Nanobody variants against a SPOR domain-containing protein from Polaribacter

Target sequence: MKNFLFLIFMSFFFINTNSLSAQENENYLKVIAKSLPEQYLKSNSELFYTIQIGAFKNENKILDSVDNIVKTKENNLTKYRLGEFSTYEEAVEYKKMLLSVCNDAFIVPIKNGERIHIREALKLSAIL

Starting nanobody (numbered sequentially, as is the target): EVQLVESGGGLVQAGGSLRLSCVASGITIGRRPMAWYRQPPGNERDWVATIFSRSTAYADSVKGRFTVSRDNAKNTLYLQMNSLEPEDTATYYCWDFNGKIWGQGTLVTVSS

Folding the sequences together gives this model.
Amino acid sequence: MKNFLFLIFMSFFFINTNSLSAQENENYLKVIAKSLPEQYLKSNSELFYTIQIGAFKNENKILDSVDNIVKTKENNLTKYRLGEFSTYEEAVEYKKMLLSVCNDAFIVPIKNGERIHIREALKLSAIL
Amino acid sequence: EVQLVESGGGLVQAGGSLRLSCVASGITIGRRPMAWYRQPPGNERDWVATIFSRSTAYADSVKGRFTVSRDNAKNTLYLQMNSLEPEDTATYYCWDFNGKIWGQGTLVTVSS
């Protein structure tokens, strides 16, 4: 009497793999970099600590657009760094913000323009 | 179960002052990096101020008028807002960078 049209609906749930999460991380990184206080943009000390957030064989377009970013070419890598902190403790606190979006962020001590070992830097900081 | 609860919003006349509070539970604020953001009606959420360790940074539009601070004994982040202008009208949010946690927001309305 009545014909039932049976539509078999094969619904695919497309799991959107992290596109919102990736854009969210990019936005937060830009705010964290913009939040860098002016006193930490450049240090007058011969020893300071910076936070390295990336190192790439080619330039990274996202990181190139980040406010206050410092690029250094070393060993065929472009290294991306934020801030010049006079104390290790201040660098640690800024790193904590960056770890929310950059799991690989780490502190690099610079003395007279050259990277030194962290143990040496901490000894010099304790004298000061 | 980490929560951030903002309060202290309300109606204020231009030129007035207001202090916002953000009480944290489930974490200790300590020296954690935290921020204030605001969302004007019909607009995107904008950064206002950041505090980490003993250092602060401010958006250009609020420098000299707003001060971020914290009281570790009360586990509370503050935003002191002075010389308020109508363009400061927004819902204000507290943000914890480590936990990636927003509060629910508190509405500030600045009338001319």

All structures and binding effects described here were computed, not measured.

(1) The first mutant combined R32E in CDR1 with S53D in CDR2. Binder Arg32 had grazed target Glu93, and Ser53 had packed against it. The variant showed reduced predicted binding, and the starting sequence remained the working design. Asp53 still met Glu93, but Glu32 had no stable contact, and binder Phe52 and Ser55 lost their links to target Tyr40 and Gln39, respectively. Placing carboxylates near a glutamate plausibly caused repulsion.

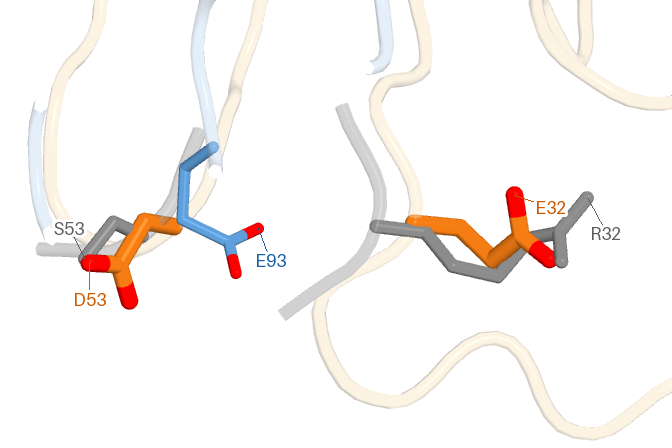
S53D and R32E beside target Glu93, with old side chains in gray, new ones in orange and target residues in blue. Each close-up shows one of several predicted models, with close polar atoms joined by dashes; some don't hold up in repeat predictions, and the text doesn't count them.

(2) A57V in CDR2 was paired with F97Y in CDR3. Ala57 had rested on target Ser35, and Phe97 on target Ile32 and Met97. Relative to the working design, this mutant was predicted to bind far worse, and it was dropped. No reliable pose emerged. Both changes added bulk, and the tyrosine brought a hydroxyl to a nonpolar patch, but their effects could not be separated.

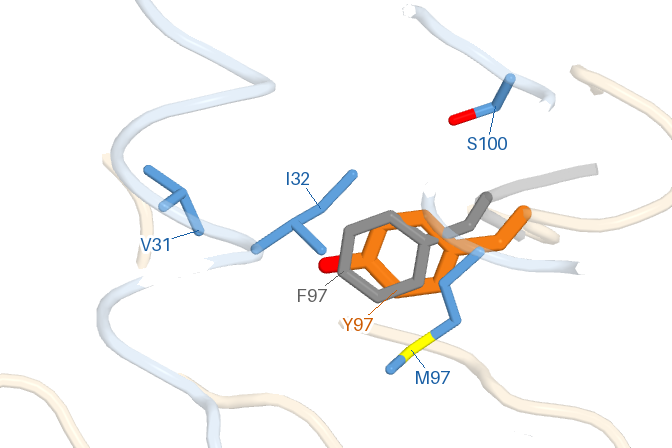
F97Y with target Val31, Ile32, Met97 and Ser100.

(3) F52I replaced a CDR2 ring that had lain against target Pro37, Tyr40, Phe85, Glu93, Tyr94 and Met97. The modelled interaction suffered, and Phe52 was retained. The complex could not be placed with confidence. Isoleucine is hydrophobic, but its shorter, branched side chain probably could not cover this broad, partly aromatic surface.

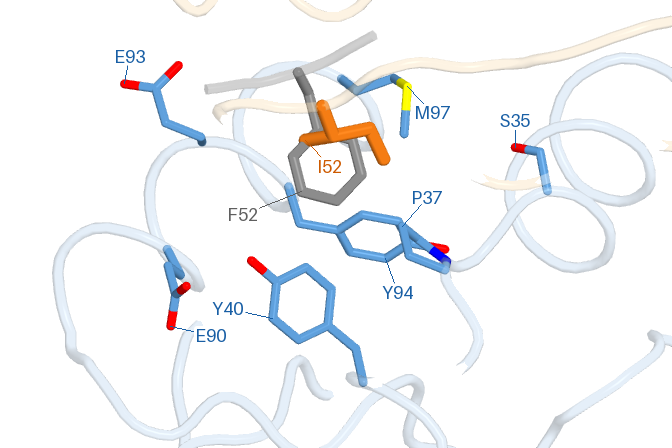
F52I with target Pro37, Tyr40, Glu93, Tyr94 and Met97.

(4) F52Q and S53G altered the same ring and the adjacent serine, which had touched target Glu93. According to the structural model, the pair greatly decreased binding, and neither change was kept. There was no dependable pose to inspect. A polar amide likely suited the Phe52 site poorly, while glycine removed a side chain and may have loosened the loop.

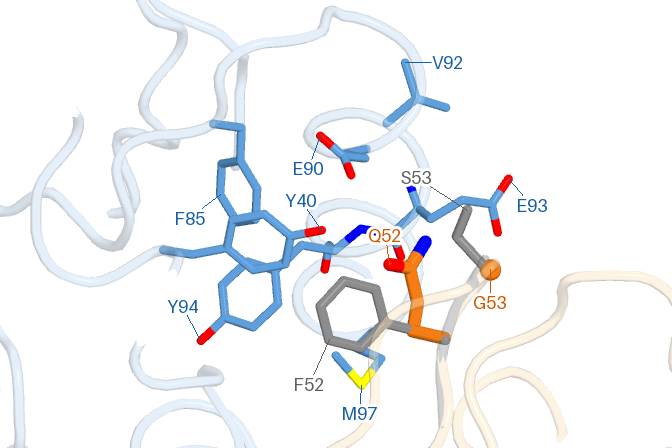
F52Q and S53G laid onto the earlier design's pose, near target Tyr40, Phe85, Glu93, Tyr94 and Met97.

(5) The next mutant carried P33G in CDR1 and R54K in CDR2. Pro33 had packed against target Lys96 and Met97, whereas Arg54 had no lasting contact. The mutant was judged a probable better binder and became the working design. Gly33 only brushed Met97, and Lys54 remained unengaged, so the contacts did not explain the gain. Removing the proline may have relieved crowding or backbone strain, although neither change was tested alone.

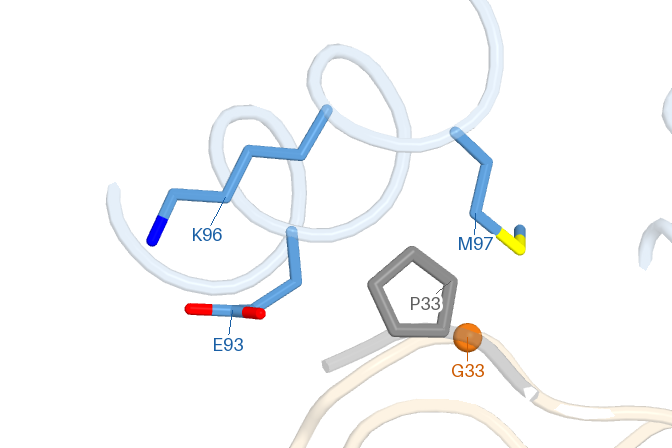
P33G with target Glu93, Lys96 and Met97.

(6) F52L put leucine in place of the ring spanning target Pro37, Tyr40, Phe85, Glu93, Tyr94 and Met97. The variant showed sharply reduced predicted binding and was discarded. Leu52 reached only Pro37 and Met97, losing the target's aromatic residues and Glu93. Together with F52I, this suggested that the site needed the size and flat face of a ring as well as hydrophobicity.

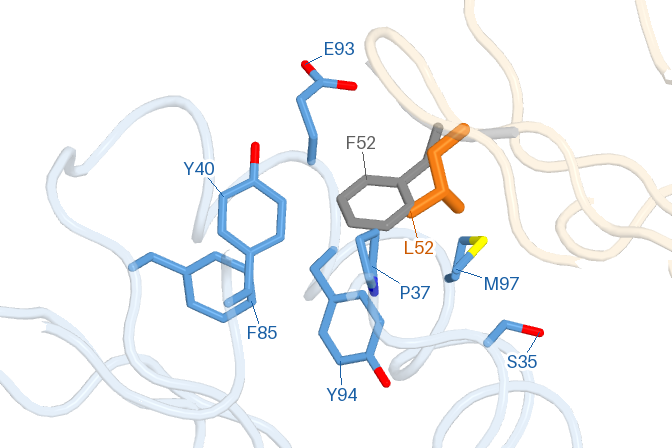
F52L with target Pro37, Tyr40, Phe85, Glu93, Tyr94 and Met97.

(7) W95A removed the CDR3 indole that had leaned on Tyr28 in a target helix. Compared with the working design, it was expected to bind far worse, so Trp95 stayed. The prediction gave no trustworthy pose. A methyl group was probably too short to reach Tyr28 and left a gap in the nonpolar packing.

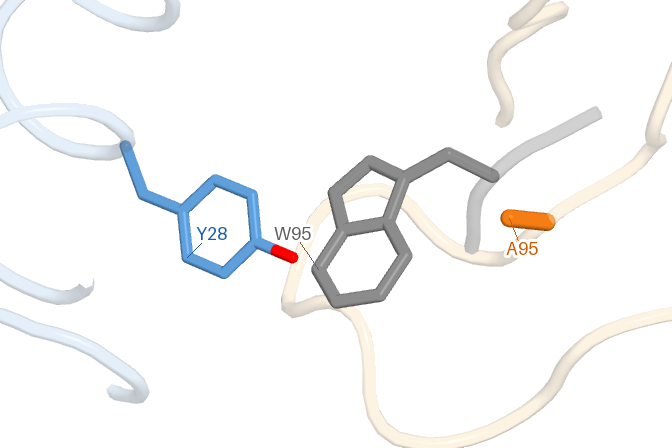
W95A beside target Tyr28.

(8) F52K and S53R introduced long, basic side chains into CDR2, where Phe52 had covered the patch around target Tyr94 and Met97 and Ser53 had touched Glu93. The computed interaction suffered badly, and the mutant was set aside. No convincing pose was found. Any attraction to Glu93 apparently failed to offset the loss of the ring and the cost of burying a charge in its place.

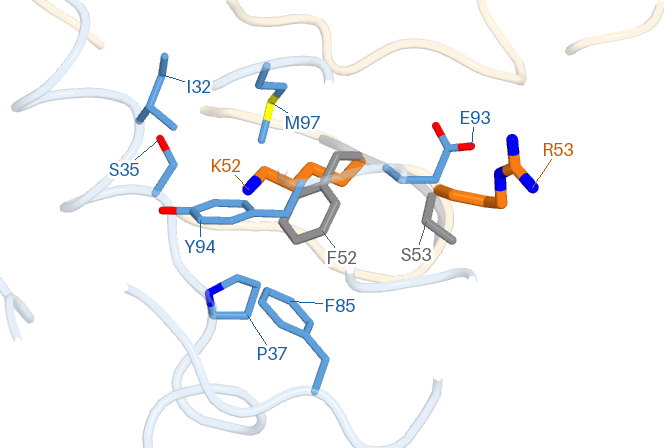
F52K and S53R laid onto the earlier design's pose, near target Pro37, Phe85, Glu93, Tyr94 and Met97.

(9) N98Q lengthened a CDR3 side chain that had made only glancing contact with target Lys96 and Met97. In the structural model, the change increased binding, and it entered the working design. Gln98 packed against Lys96, and framework Trp102 gained a hydrogen bond to target Tyr28. The extra methylene probably let the side chain lie along the lysine while keeping a polar tip.

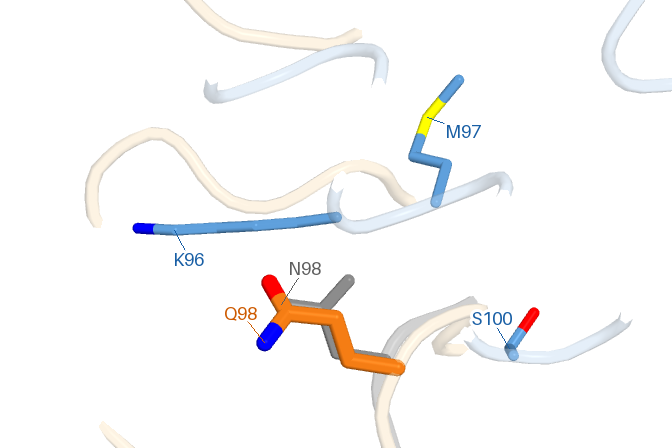
N98Q with target Lys96, Met97 and Ser100.

(10) S55V in CDR2 was combined with W95L in CDR3. Ser55 had hydrogen-bonded to target Tyr40, and Trp95 had packed against target Tyr28. The prediction pointed to a better binder, and both changes were carried forward. Val55 packed against target Pro37, Tyr40 and Glu90, while Leu95 still reached Tyr28. Binder Arg31 and Ser53 now engaged target Glu89, and Phe52 gained Glu93 but left Pro37 and Tyr40. Framework Tyr37 lost target Tyr28. The binder seemed to have settled toward the target's glutamates, a shift that could not be assigned to either change alone.

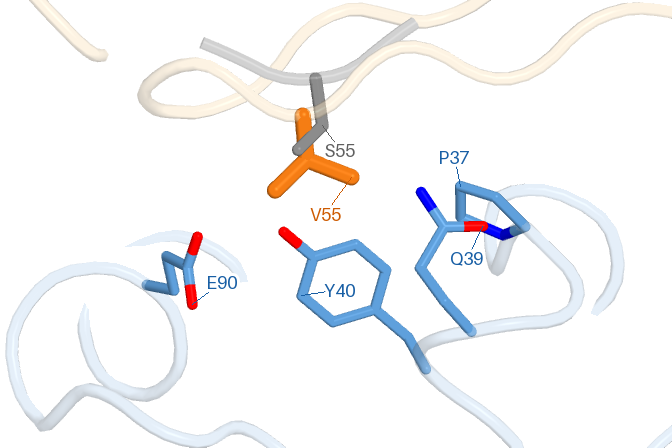
S55V with target Pro37, Gln39, Tyr40 and Glu90.

(11) This mutant combined R31N in CDR1 with F97Y. Arg31 had formed a salt bridge with target Glu89 and packed against Glu93. Phe97 had contacted target Tyr28, Val31, Ile32 and Met97, with a backbone hydrogen bond to Ser100. The variant showed greatly reduced predicted binding and was not kept. Asn31 merely skimmed Glu93, Tyr97 held only Ile32 and Met97, and binder Ser53 lost its hydrogen bond to Glu89. Both the missing charge and the poorer ring packing could have contributed.

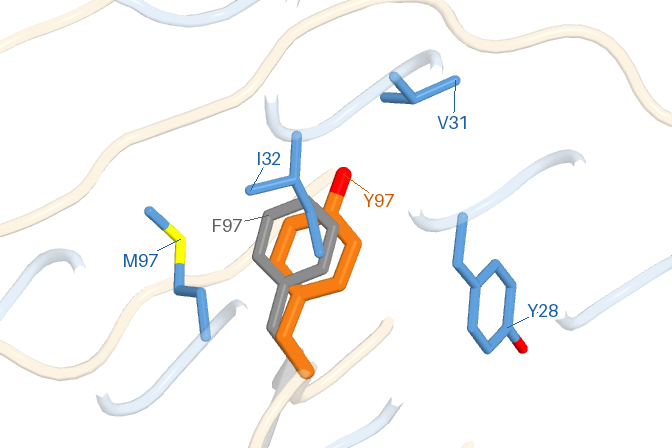
F97Y with target Tyr28, Val31, Ile32 and Met97.

(12) V55L and Q98Y enlarged two side chains. Val55 had sat against target Pro37, Tyr40 and Glu90, and Gln98 against target Lys96. Relative to the working design, the mutant was predicted to bind far worse, and it was abandoned. Leu55 kept the valine's partners and added target Phe85, and Tyr98 still touched Lys96. The contacts therefore did not account for the decline, though the added bulk may have fitted poorly.

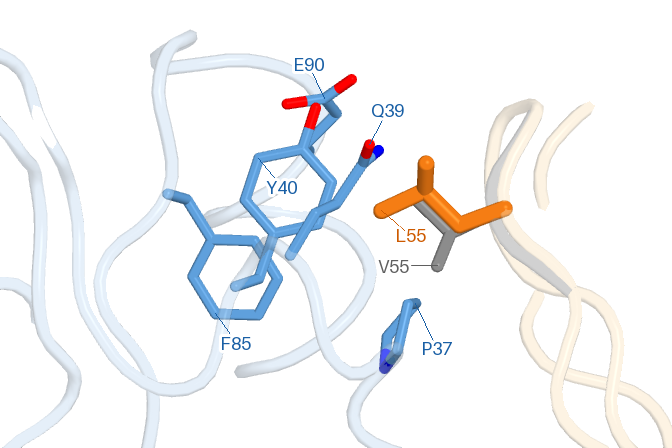
V55L with target Pro37, Tyr40, Phe85 and Glu90.

(13) T50S removed a methyl group from a CDR2 residue that had both packed against and hydrogen-bonded to target Ser35. The modelled interaction suffered heavily, and Thr50 was retained. Ser50 scarcely reached Ser35. Binder Phe52 regained target Pro37 and Tyr40, but the Arg31 salt bridge and Ser53 hydrogen bond to target Glu89 disappeared. The methyl group probably oriented the hydroxyl and helped set the position of the whole binder.

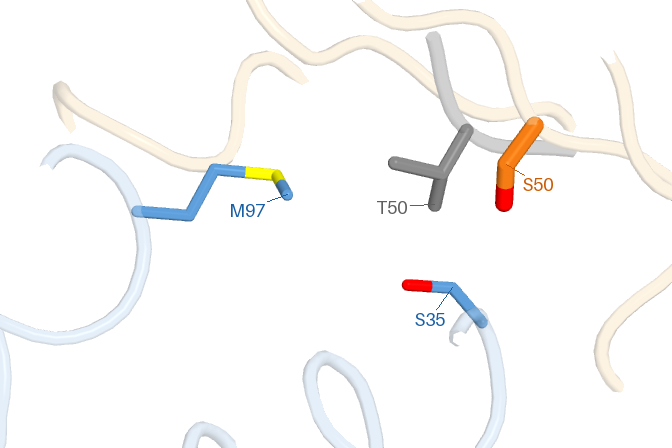
T50S with target Ser35 and Met97.

(14) R31N was next paired with A57Y. Arg31 had engaged target Glu89 and Glu93, and Ala57 had lain against target Ser35 and Pro37. According to the model, binding fell steeply, and the working design stood. Tyr57 added target Leu36, but Asn31 lacked the salt bridge and hardly met Glu93. Framework Trp47 lost target Ser35, and Ser53 lost target Glu89 and Glu90. The missing charge, displacement by the large ring, or both may have been responsible.

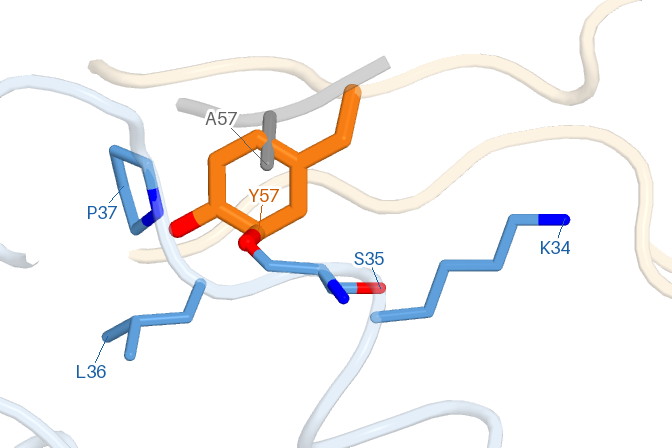
A57Y with target Lys34, Ser35, Leu36 and Pro37.

(15) F97Y was then made alone, adding a hydroxyl to the ring that lay among target Tyr28, Val31, Ile32 and Met97. It was assessed as a probably much worse binder and was rejected. Tyr97 kept the backbone hydrogen bond to target Ser100 but lost Tyr28. Farther away, binder Arg31 lost its packing on target Glu89 and Glu93, and Phe52 exchanged target Phe85 for Pro37. The hydroxyl likely fitted this nonpolar site poorly, which may also have affected mutants 2 and 11.

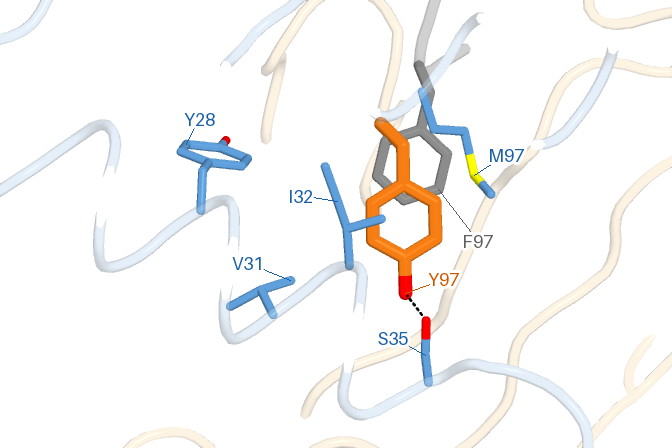
F97Y with target Tyr28, Val31, Ile32, Ser35 and Met97.

(16) R32Q was combined with F52L. Arg32 had lightly touched target Glu93, and Phe52 now lay against target Phe85, Glu93, Tyr94 and Met97. The variant showed much weaker predicted binding, and both changes were discarded. Gln32 had no persistent contact, Leu52 kept only Glu93 and Met97, and binder Arg31 lost its salt bridge to target Glu89. New polar links, from binder Ser53 to Glu93 and from binder Lys63 to target Glu38, did not compensate. As in mutant 6, lost aromatic packing was a likely cause.

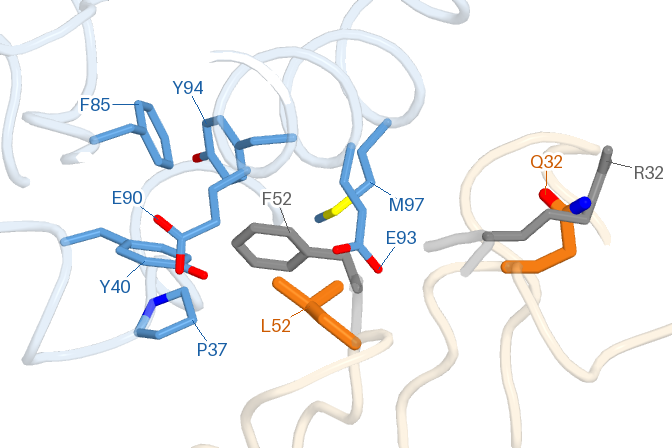
F52L and R32Q with target Phe85, Glu93, Tyr94 and Met97.

(17) L95R and F97V altered CDR3, where Leu95 had touched target Tyr28 and Phe97 had covered Tyr28, Val31, Ile32 and Met97. Against the working design, the mutant was expected to bind far worse, and it was not adopted. Its pose was too uncertain to interpret. Introducing a charge while shrinking the neighboring side chain probably disrupted this hydrophobic cluster.

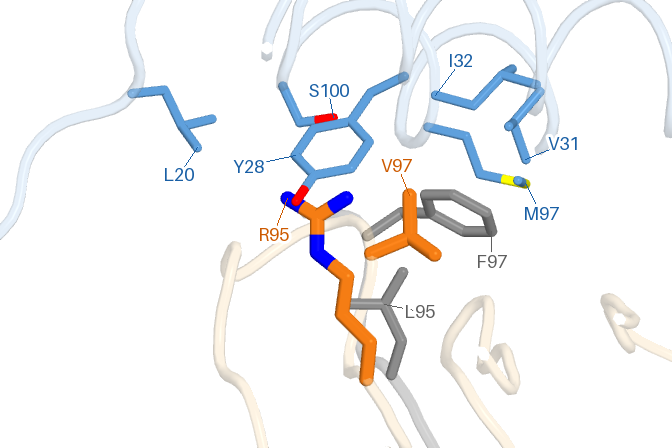
F97V and L95R with target Tyr28, Val31, Ile32 and Met97.

(18) G33L added a branched side chain in CDR1, where glycine had only just reached target Met97. The predicted interaction suffered severely, and Gly33 stayed. No credible pose resulted. In line with mutant 5, the position may have offered little room or required glycine's backbone freedom.

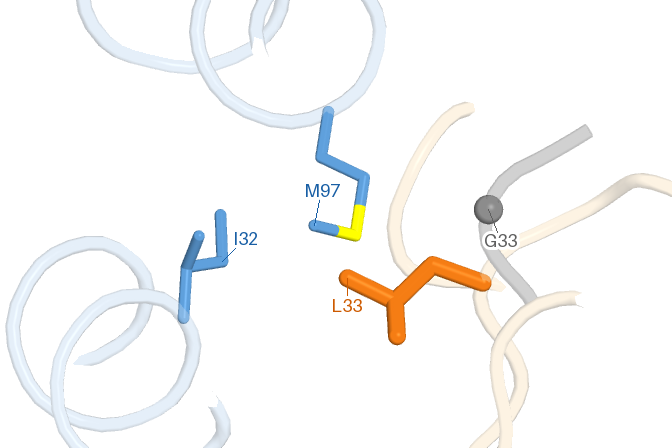
G33L with target Ile32 and Met97.

The best design overall was mutant 10, carrying P33G, R54K, S55V, W95L and N98Q. It had a confidently modelled interface and was predicted to bind far better than the starting nanobody.

Final sequence: EVQLVESGGGLVQAGGSLRLSCVASGITIGRRGMAWYRQPPGNERDWVATIFSKVTAYADSVKGRFTVSRDNAKNTLYLQMNSLEPEDTATYYCLDFQGKIWGQGTLVTVSS

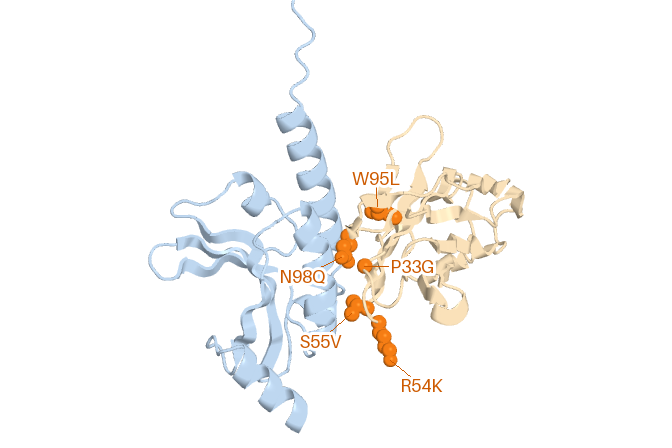
The final complex, with the target in pale blue, the binder in pale orange and side chains differing from the start as orange spheres.

The predictions favored phenylalanine at two binder positions: Phe52 against target Phe85, Glu93, Tyr94 and Met97, and Phe97 against the helical residues Tyr28, Val31, Ile32 and Met97. Position 95 appeared to need a nonpolar side chain large enough to reach target Tyr28, and leucine sufficed. Framework Tyr37, Trp47 and Trp102, along with CDR3 Lys100, also contacted the target's Tyr28 to Ser35 stretch but were never varied.

Around this core, the models favored Thr50 for its hydrogen bond to target Ser35 and Gln98 alongside target Lys96. The best design also paired a basic Arg31 and a small, polar Ser53 with target Glu89, and had compact residues in Gly33, Val55 and Ala57. Support for positions 31, 53, 55 and 57 came only from combined changes.

The predictions argued against nonaromatic residues at 52, tyrosine at 97, serine at 50, alanine at 95 and leucine at 33. Less directly, they disfavored acidic residues near target Glu93, loss of the charge at 31, and extra bulk at 55, 57 or 98.